An arginine, set in a loop just beyond a helical patch of tyrosine and leucine side chains, is the most distinctive residue of this site on the small subunit of 3-isopropylmalate dehydratase from Hyphomicrobiales. The binder is an antibody Fv. All structures and outcomes here reflect a computational view of the interface, and none is a laboratory measurement.

Target sequence (possibly one domain of the protein): MRKIDRLVSPAACLMADNISTDIISPSYLYLRPRSAYATGLFSPWRYNEDGSPNADFPLNQPGMGEAKILVTGPNFGCGSSREIAVWCLQDYGIDCVIGTSFGDIFFENALKSGLVAIKLAEADVERLVSVLQVSDQPVLVVDLTSQTIGMPDATAMPFAMDEFRRTAHIDGLDEIDIILRCLPDIESFQHRAHTETPWLLESTRPAIQS

Starting Fv: VH: EVQLVESGGGLIQPGGSLRLSCAASGLIDDDDVMSWVRQAPGKGLEWVSVIIDETNIKYADSVKGRFTISRDNSKNTLYLQMNSLRAEDTAVYYCARYEVGSASWGQGTLVTVSS VL: DIQMTQSPSSLSASVGDRVTITCQASQDVYQFLNWYQQKPGKAPKLLIYDAKNLKTGVPSRFSGSGSGTDFTFTISSLQPEDIATYYCQQEYKIEMTFGQGTRLEIK

The two are predicted to dock like this:
Amino acid sequence: MRKIDRLVSPAACLMADNISTDIISPSYLYLRPRSAYATGLFSPWRYNEDGSPNADFPLNQPGMGEAKILVTGPNFGCGSSREIAVWCLQDYGIDCVIGTSFGDIFFENALKSGLVAIKLAEADVERLVSVLQVSDQPVLVVDLTSQTIGMPDATAMPFAMDEFRRTAHIDGLDEIDIILRCLPDIESFQHRAHTETPWLLESTRPAIQS
Amino acid sequence: EVQLVESGGGLIQPGGSLRLSCAASGLIDDDDVMSWVRQAPGKGLEWVSVIIDETNIKYADSVKGRFTISRDNSKNTLYLQMNSLRAEDTAVYYCARYEVGSASWGQGTLVTVSS
Amino acid sequence: DIQMTQSPSSLSASVGDRVTITCQASQDVYQFLNWYQQKPGKAPKLLIYDAKNLKTGVPSRFSGSGSGTDFTFTISSLQPEDIATYYCQQEYKIEMTFGQGTRLEIK
């Protein structure tokens, strides 16, 4: 996954509750190649009926074309458990989503794919949104090393993140890296199996019959 | 355009089994979204099953637990294994392949379930 | 599953008439709705995808509009070869359900 230690970007506010994966990554995208995922992101809301950009959609607002940070309402990514929602966000260029809560499987898929998902208390999200809305330059500084969000009013907001999750983003860990970190435990199990139950490791077994 | 040809239909008694095949004239792979759609005589179209990949398969409630969709990419063939057939399963069964702004359909194979 | 309801279930019109068929989804399907034409004894043929986009090779007299739950299919000037049954199909969910169909006949 991508290494993300510190992210400096405009932040778009999409403040709706329960934004489902049916909105983030509509099921028609399963009928499309991955090259369509960036275009398909939020397509039910991001476009008008004629296919033109919906000017009221936060990512289509002036100055938001390069936004890598999205601030959302509760339960973002609820619904279907597919990784495609995370991939649509990433292919569009979103690296970080901030909200009070996320769909459970979306939250796990975000880590797996390297999308930074930050949970804040409701009051902190409200404060964040209010500062962004009055700023001429609504830029956030998300720092995973210090676990702070630098805001346009020159204040910083702390955030909590699980240590493994934080380290995985900073070091850019993939599935192989995660497995290698578990290797001593695997090798210890294999050693005990050879010593204590050698018959389970016999080299020849008949094919399993149907 | 890819051509699709269904086969394996026929007359079967209730409780019987059939396997439908759908041969594609071109390569199919794990990225191809394919489905079975059926049409009872004089009735409308009813989706039956869809395969996106080996782990992403859906069935209509009316066939869950009785029908199994599968695909053999090395043979360019989609399958529908139909077990515990009922009279209401009598229909023409179409194979379909979906693409951006397009869909390819076979001409269908008739399954008749009657005693 | 998303239920799709077409109106009317059958329709008779004269050559040259404007024909309109409607489709209503039981929930929001946004723009992800297709229109199919099926002639007797033949497989369905895609005419319109994503509510309004004409498939390559389909005559310009066919059109579609709508979004959300309410969709309209129009033939601007009915031709004799347009005798068929027409189906809407939602493609928002992978359980790609069809409307019950609208049978079109020439007077």

Binder residues are marked HC (heavy chain) or LC (light chain), and unmarked residues belong to the target. Numbering is sequential along each chain and follows no antibody scheme. Each round modifies the current lead, initially the starting Fv, and is compared with it.

## Round 1: LC Y92H

LC Tyr92, in CDR-L3, packs against Asp22 and Pro26 and shares a backbone hydrogen bond with Ser27. The Y92H variant shows reduced predicted binding and is dropped. No reliable pose emerges, so its contacts are unknown. A smaller, more polar ring may cover the proline less well.

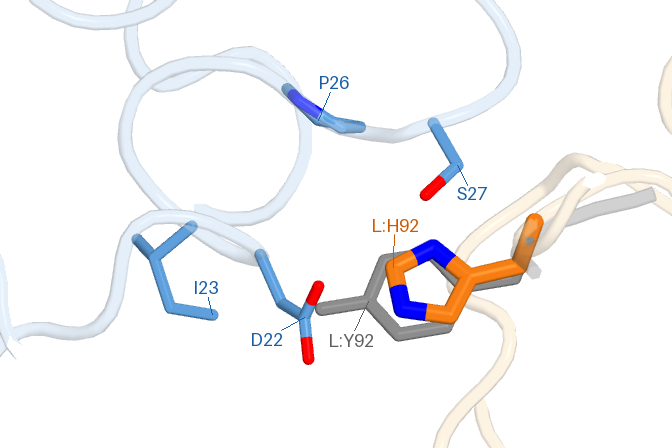
LC Y92H overlaid on the earlier pose near Asp22, Ile23, Pro26 and Ser27, with the old side chain gray, the new one orange and target residues blue. Only one of the repeated predictions is pictured each time, with dashes for its possible hydrogen bonds; some don't hold up in repeat predictions, and the text doesn't count them.

## Round 2: LC D50Y

LC Asp50, in CDR-L2, forms a salt bridge with Arg32. With D50Y, the modelled association seems to deteriorate, and the aspartate stays. The variant cannot be placed on the target with confidence. Replacing the arginine's charge partner with a bulky neutral ring is a plausible cause.

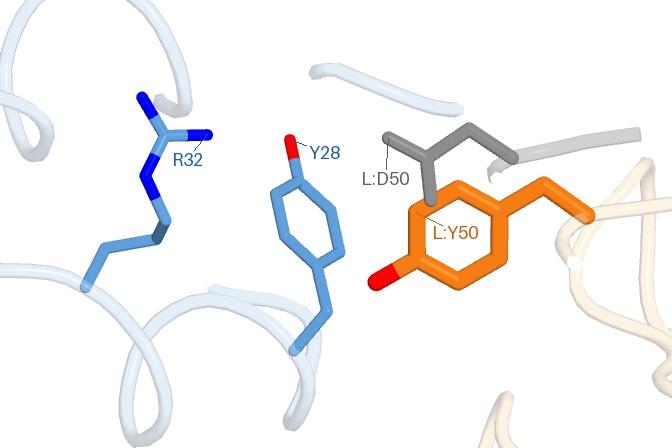
LC D50Y with target Tyr28 and Arg32.

## Round 3: LC I94R

LC Ile94, in CDR-L3, rests against target Tyr30. Carrying I94R, the Fv is predicted to bind less readily, and the substitution is discarded. The pose is again uncertain. A long, charged side chain probably suits this hydrophobic contact poorly.

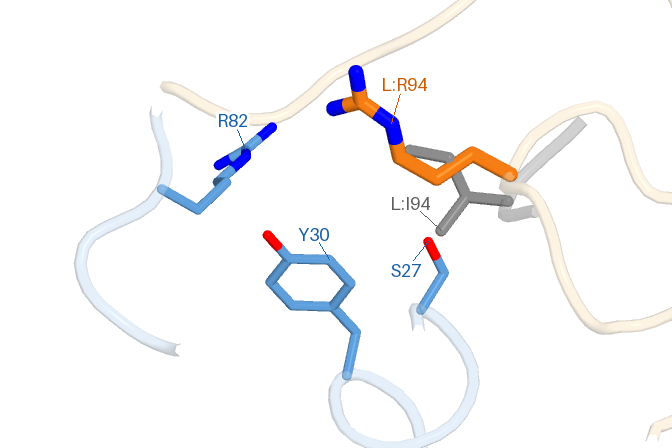
LC I94R overlaid on the earlier pose, with target Ser27, Tyr30 and Arg82.

## Round 4: HC N56L

HC Asn56, in CDR-H2, lies against Arg82 and hydrogen bonds to it. N56L helps predicted binding, and the variant becomes the current lead. Leucine gives up the hydrogen bond but packs against both Arg82 and target Tyr30. Nonpolar contact with the ring and the arginine's aliphatic stem appears to be worth more than the polar link.

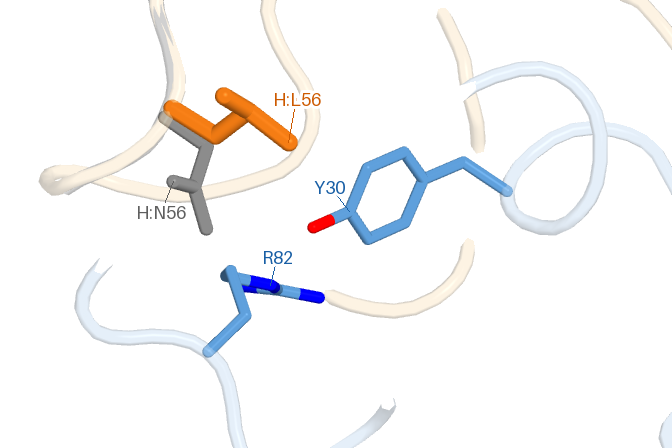
HC N56L with target Tyr30 and Arg82, the earlier binder overlaid on the new pose.

## Round 5: HC E99Y, LC E91D

HC Glu99, in CDR-H3, has no stable target contact, while LC Glu91, in CDR-L3, touches Leu31 and pairs with Arg32. The double variant shows reduced computed binding and is set aside.

HC Tyr99 finds no steady partner. LC Asp91 keeps the salt bridge but leaves Leu31, which HC Tyr98 now contacts. The LC Tyr92 backbone loses its bond to Ser27, and LC Ile94 leaves target Tyr30. A loosened CDR-L3 may explain the decline, though neither substitution can be singled out.

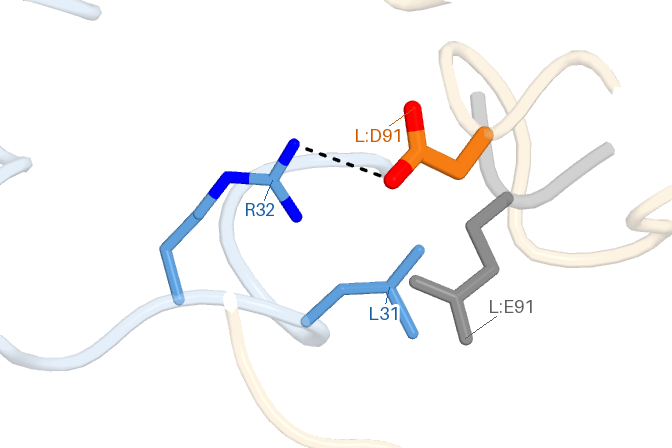
LC E91D with target Leu31 and Arg32.

## Round 6: LC D28N

LC Asp28, in CDR-L1, sits near the like charge of Glu49. With D28N, the predicted association seems to hold, and the lead is unchanged. The neutral amide only grazes Glu49, and HC Val33 gains contact with target Tyr30. Any repulsion relieved is apparently too small to matter here.

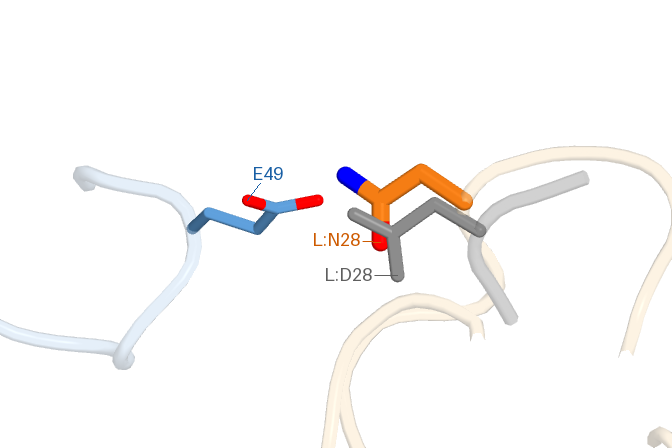
LC D28N with target Glu49.

## Round 7: LC F32I/E91D/Y92W

LC Phe32, in CDR-L1, contacts Tyr28 and Arg32, and LC Glu91 engages Leu31 and Arg32. LC Tyr92 lies against Tyr28, with its backbone hydrogen bonded to Ser27 and Tyr28. With all three replaced, the Fv is predicted to bind more readily and becomes the current lead.

LC Ile32 retains only Tyr28, while LC Asp91 preserves both the Leu31 contact and the salt bridge. LC Trp92 keeps the backbone bonds and spreads across Pro26, Tyr28 and Pro44. The broad indole is an attractive explanation, since prolines pack well against aromatic faces, but its contribution is not isolated.

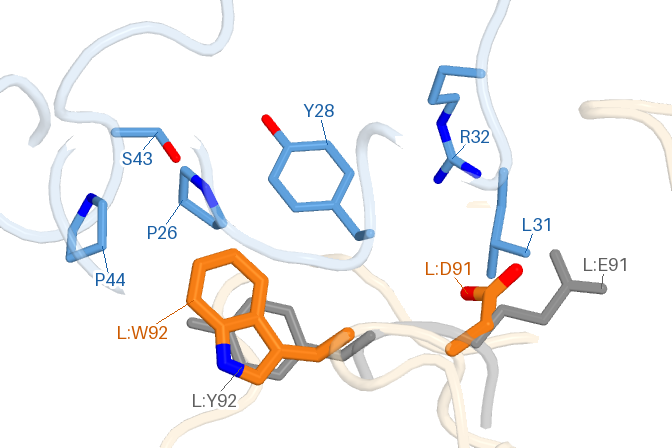
LC E91D/Y92W with target Pro26, Tyr28, Leu31, Arg32, Ser43 and Pro44.

## Round 8: HC I52L, LC Y30N/I94V

HC Ile52, in CDR-H2, packs against target Tyr30. LC Tyr30, in CDR-L1, lies on Pro44 and hydrogen bonds to its backbone, and LC Ile94 contacts Ser27, target Tyr30 and Leu31. The combination hurts predicted binding and is not kept.

HC Leu52 scarcely reaches target Tyr30, LC Asn30 leaves Pro44 and only brushes Ser43, and LC Val94 loses Leu31. Packing thins at every altered position, so the cost may be shared.

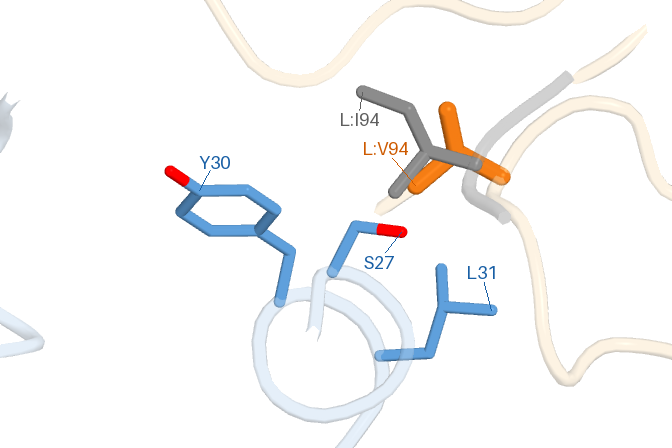
LC I94V with target Ser27, Tyr30 and Leu31.

## Round 9: LC D91G

LC Asp91 contacts Leu31 and forms a salt bridge with Arg32. The D91G variant shows reduced modelled binding, so the aspartate remains. Glycine makes only marginal contact with Tyr28 and Leu31. Removing the side chain sacrifices both packing and charge pairing, and may also make the loop more flexible.

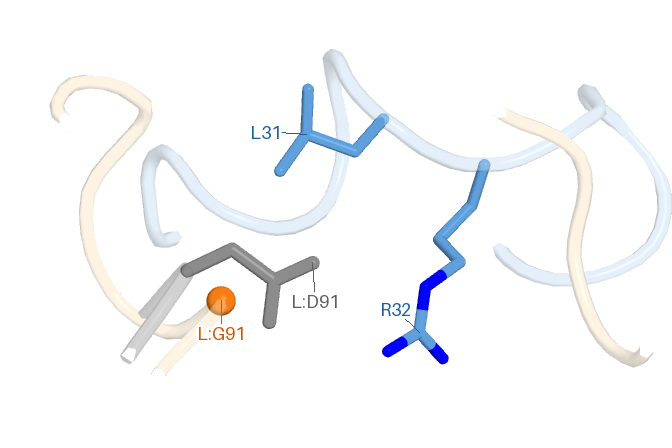
LC D91G with target Leu31 and Arg32.

## Round 10: HC E99Y, LC D28N

HC Glu99 still lacks a steady partner, and LC Asp28 remains close to Glu49. With E99Y and D28N together, the predicted association seems to improve, giving a new lead.

Neither new side chain holds a stable contact. LC Gln31 gains Gly51, while HC Val100 leaves Arg32 and the LC Trp92 backbone loses its bond to Ser27. These shifts do not explain the gain. Both substitutions appeared earlier without benefit, so their value seems to depend on the surrounding sequence.

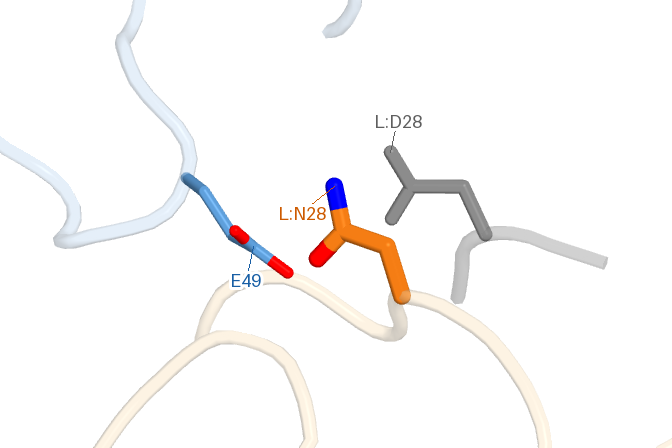
LC D28N with target Glu49.

## Round 11: HC E54D

HC Glu54, in CDR-H2, makes no persistent contact with the target. Bearing E54D, the Fv is expected to bind about as before, and the lead stands. Aspartate is equally unengaged, which probably accounts for the tolerance. Elsewhere, the LC Trp92 bond to Ser27 returns and LC Gln31 slips off Gly51.

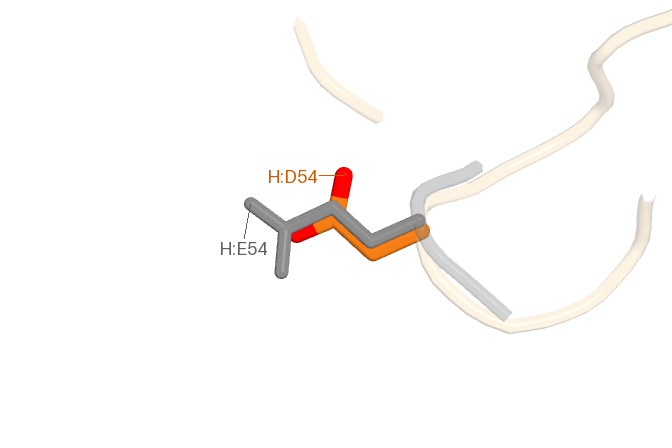
HC E54D, the earlier binder overlaid on the new pose, with no target residue near enough to draw.

## Round 12: HC Y98L

HC Tyr98, in CDR-H3, has no steady target contact in the current lead. Y98L helps computed binding and is carried forward.

Leucine itself only skims Leu31, but neighboring HC Tyr99 now packs against Leu31 and Arg32, and HC Val33 meets target Tyr30. The contacts of HC Val100 with Pro33 and LC Gln31 with Gly51 disappear, as does the salt bridge from LC Asp91 to Arg32. The benefit is probably indirect, with the smaller side chain letting the adjacent tyrosine settle onto the target.

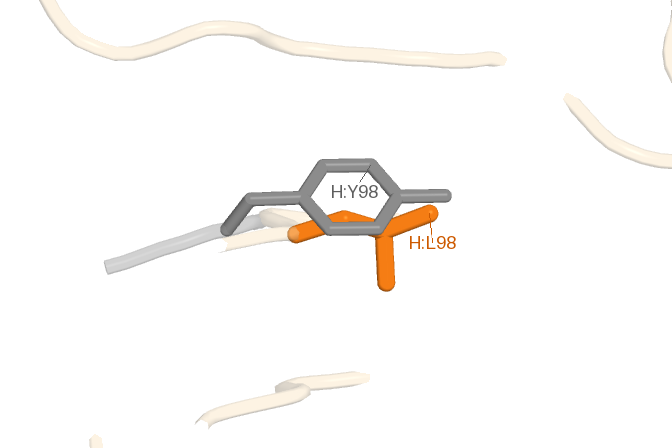
HC Y98L, the earlier binder overlaid on the new pose, with no target residue within drawing range.

## Round 13: HC T55S

HC Thr55, in CDR-H2, hydrogen bonds to Arg82. The T55S variant shows essentially unchanged predicted binding and is not adopted. Serine makes the same bond, suggesting that the threonine methyl group adds little.

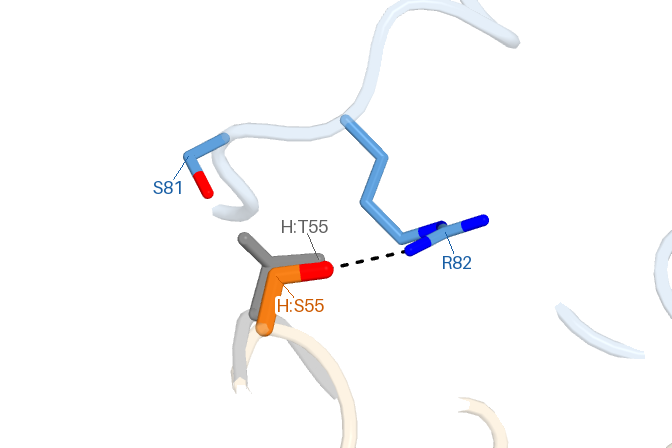
HC T55S with target Ser81 and Arg82.

## Round 14: LC I94L

LC Ile94 packs against Ser27, target Tyr30 and Leu31, and its backbone hydrogen bonds to Ser27. With I94L, the modelled association seems to hold, and isoleucine is retained.

Leucine keeps the Ser27 and Tyr30 packing but loses Leu31 and the hydrogen bond. The LC Trp92 backbone bonds to Ser27 instead, while HC Thr55 loses its bond to Arg82 and HC Tyr99 leaves Pro33. A similarly sized hydrophobic residue appears sufficient, in contrast to the arginine of round 3.

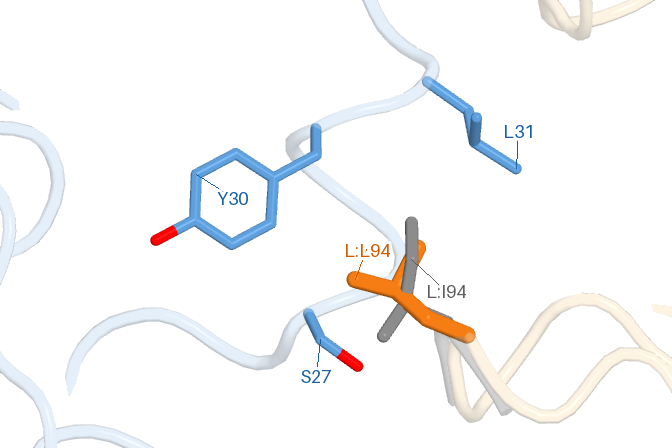
LC I94L with target Ser27, Tyr30 and Leu31.

## Round 15: LC Q31N/W92I

LC Gln31, in CDR-L1, lightly touches target Asp50 and Gly51. LC Trp92 covers Pro26, Tyr28 and Pro44 and shares a backbone hydrogen bond with Tyr28. With Q31N/W92I, the Fv is predicted to bind less readily, and both substitutions are dropped.

LC Asn31 has no stable contact, and LC Ile92 keeps only the backbone bond. Loss of the indole's packing is the likelier cause, consistent with rounds 1 and 7, although Q31N may contribute.

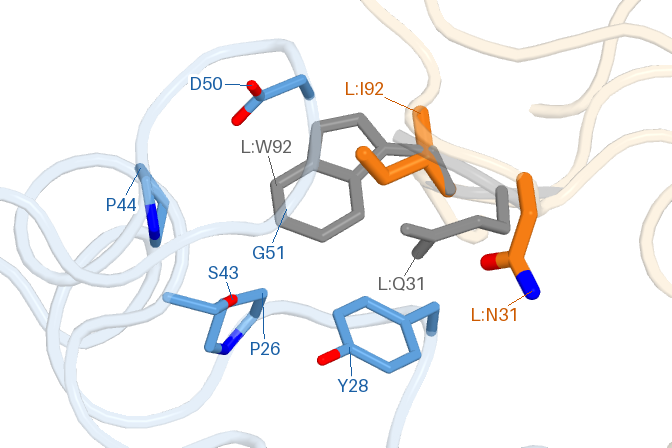
LC Q31N/W92I with target Pro26, Tyr28, Ser43, Pro44, Asp50 and Gly51.

## Round 16: HC D31E

HC Asp31, in CDR-H1, makes only glancing contact with Arg82. D31E neither helps nor hurts predicted binding appreciably, and the lead is unchanged. Despite its longer reach, glutamate forms no lasting contact, so this position appears peripheral.

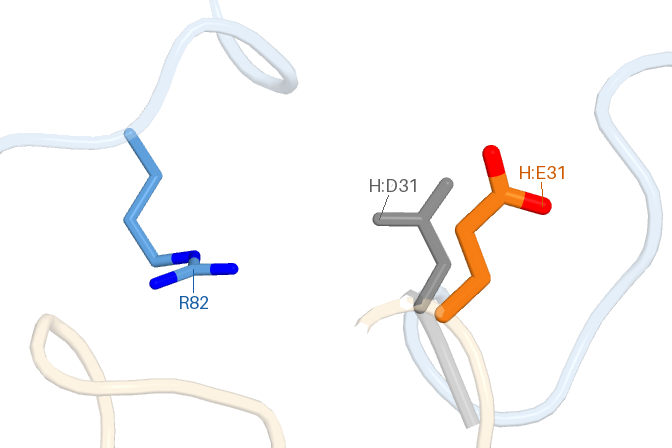
HC D31E with target Arg82.

## Round 17: HC I52V

HC Ile52 packs against target Tyr30 and Arg82. The I52V variant shows about the same computed binding and is not taken forward. Valine keeps Tyr30 and loses Arg82, suggesting that the ring contact matters more. It also shares isoleucine's beta branch, unlike the leucine that largely lost this contact in the combined variant of round 8.

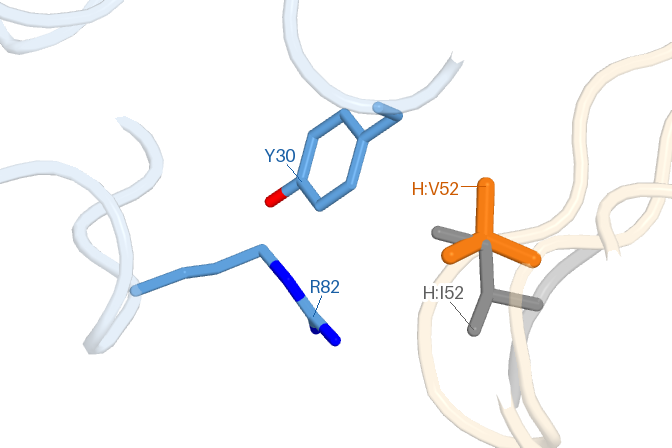
HC I52V with target Tyr30 and Arg82.

## The resulting design

The best design is the lead from round 12, carrying HC N56L/Y98L/E99Y and LC D28N/F32I/E91D/Y92W. Its predicted binding is far better than that of the starting Fv, and its interface is modelled with confidence.

Final Fv: VH: EVQLVESGGGLIQPGGSLRLSCAASGLIDDDDVMSWVRQAPGKGLEWVSVIIDETLIKYADSVKGRFTISRDNSKNTLYLQMNSLRAEDTAVYYCARLYVGSASWGQGTLVTVSS VL: DIQMTQSPSSLSASVGDRVTITCQASQNVYQILNWYQQKPGKAPKLLIYDAKNLKTGVPSRFSGSGSGTDFTFTISSLQPEDIATYYCQQDWKIEMTFGQGTRLEIK

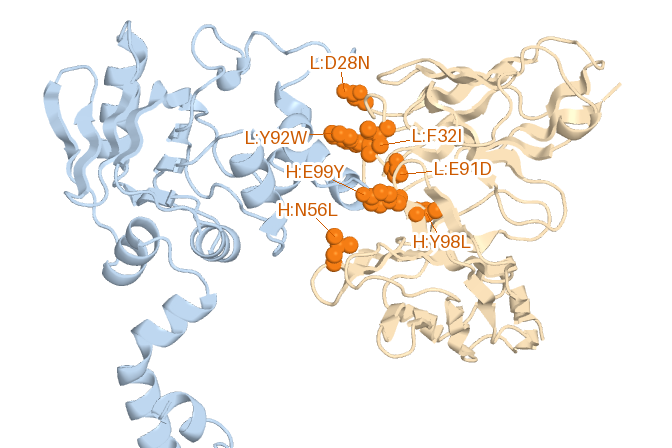
The final complex, with the target pale blue, the binder pale orange and side chains that differ from the start shown as orange spheres.

## What the target favors

The predictions favor nonpolar coverage of target Tyr30 and Leu31, supplied by HC Val33, HC Ile52, HC Leu56 and LC Ile94. Valine is tolerated at HC 52 and leucine at LC 94. In CDR-H3, leucine is preferred to tyrosine at HC 98, apparently allowing HC Tyr99 to lie across Leu31, Arg32 and Pro33.

The surface formed by Pro26, Tyr28 and Pro44 appears to want a large aromatic residue at LC 92, with tryptophan in the best design. Backbone hydrogen bonds from CDR-L3 to Ser27 and Tyr28 accompany this packing, and LC Tyr30 bonds to the Pro44 backbone.

Polar partners meet the two arginines. LC Asp50 pairs with Arg32, while Arg82 takes a salt bridge from HC Asp53, a position never varied, and a hydrogen bond from threonine or serine at HC 55. LC Asp91 is preferred to glycine, though its own salt bridge does not persist in the final model. Conservative acidic swaps at HC 31 and HC 54 offer little.

The predictions argue against arginine at LC 94, glycine at LC 91, replacing LC Asp50 with a neutral ring, and shrinking the aromatic side chain at LC 92.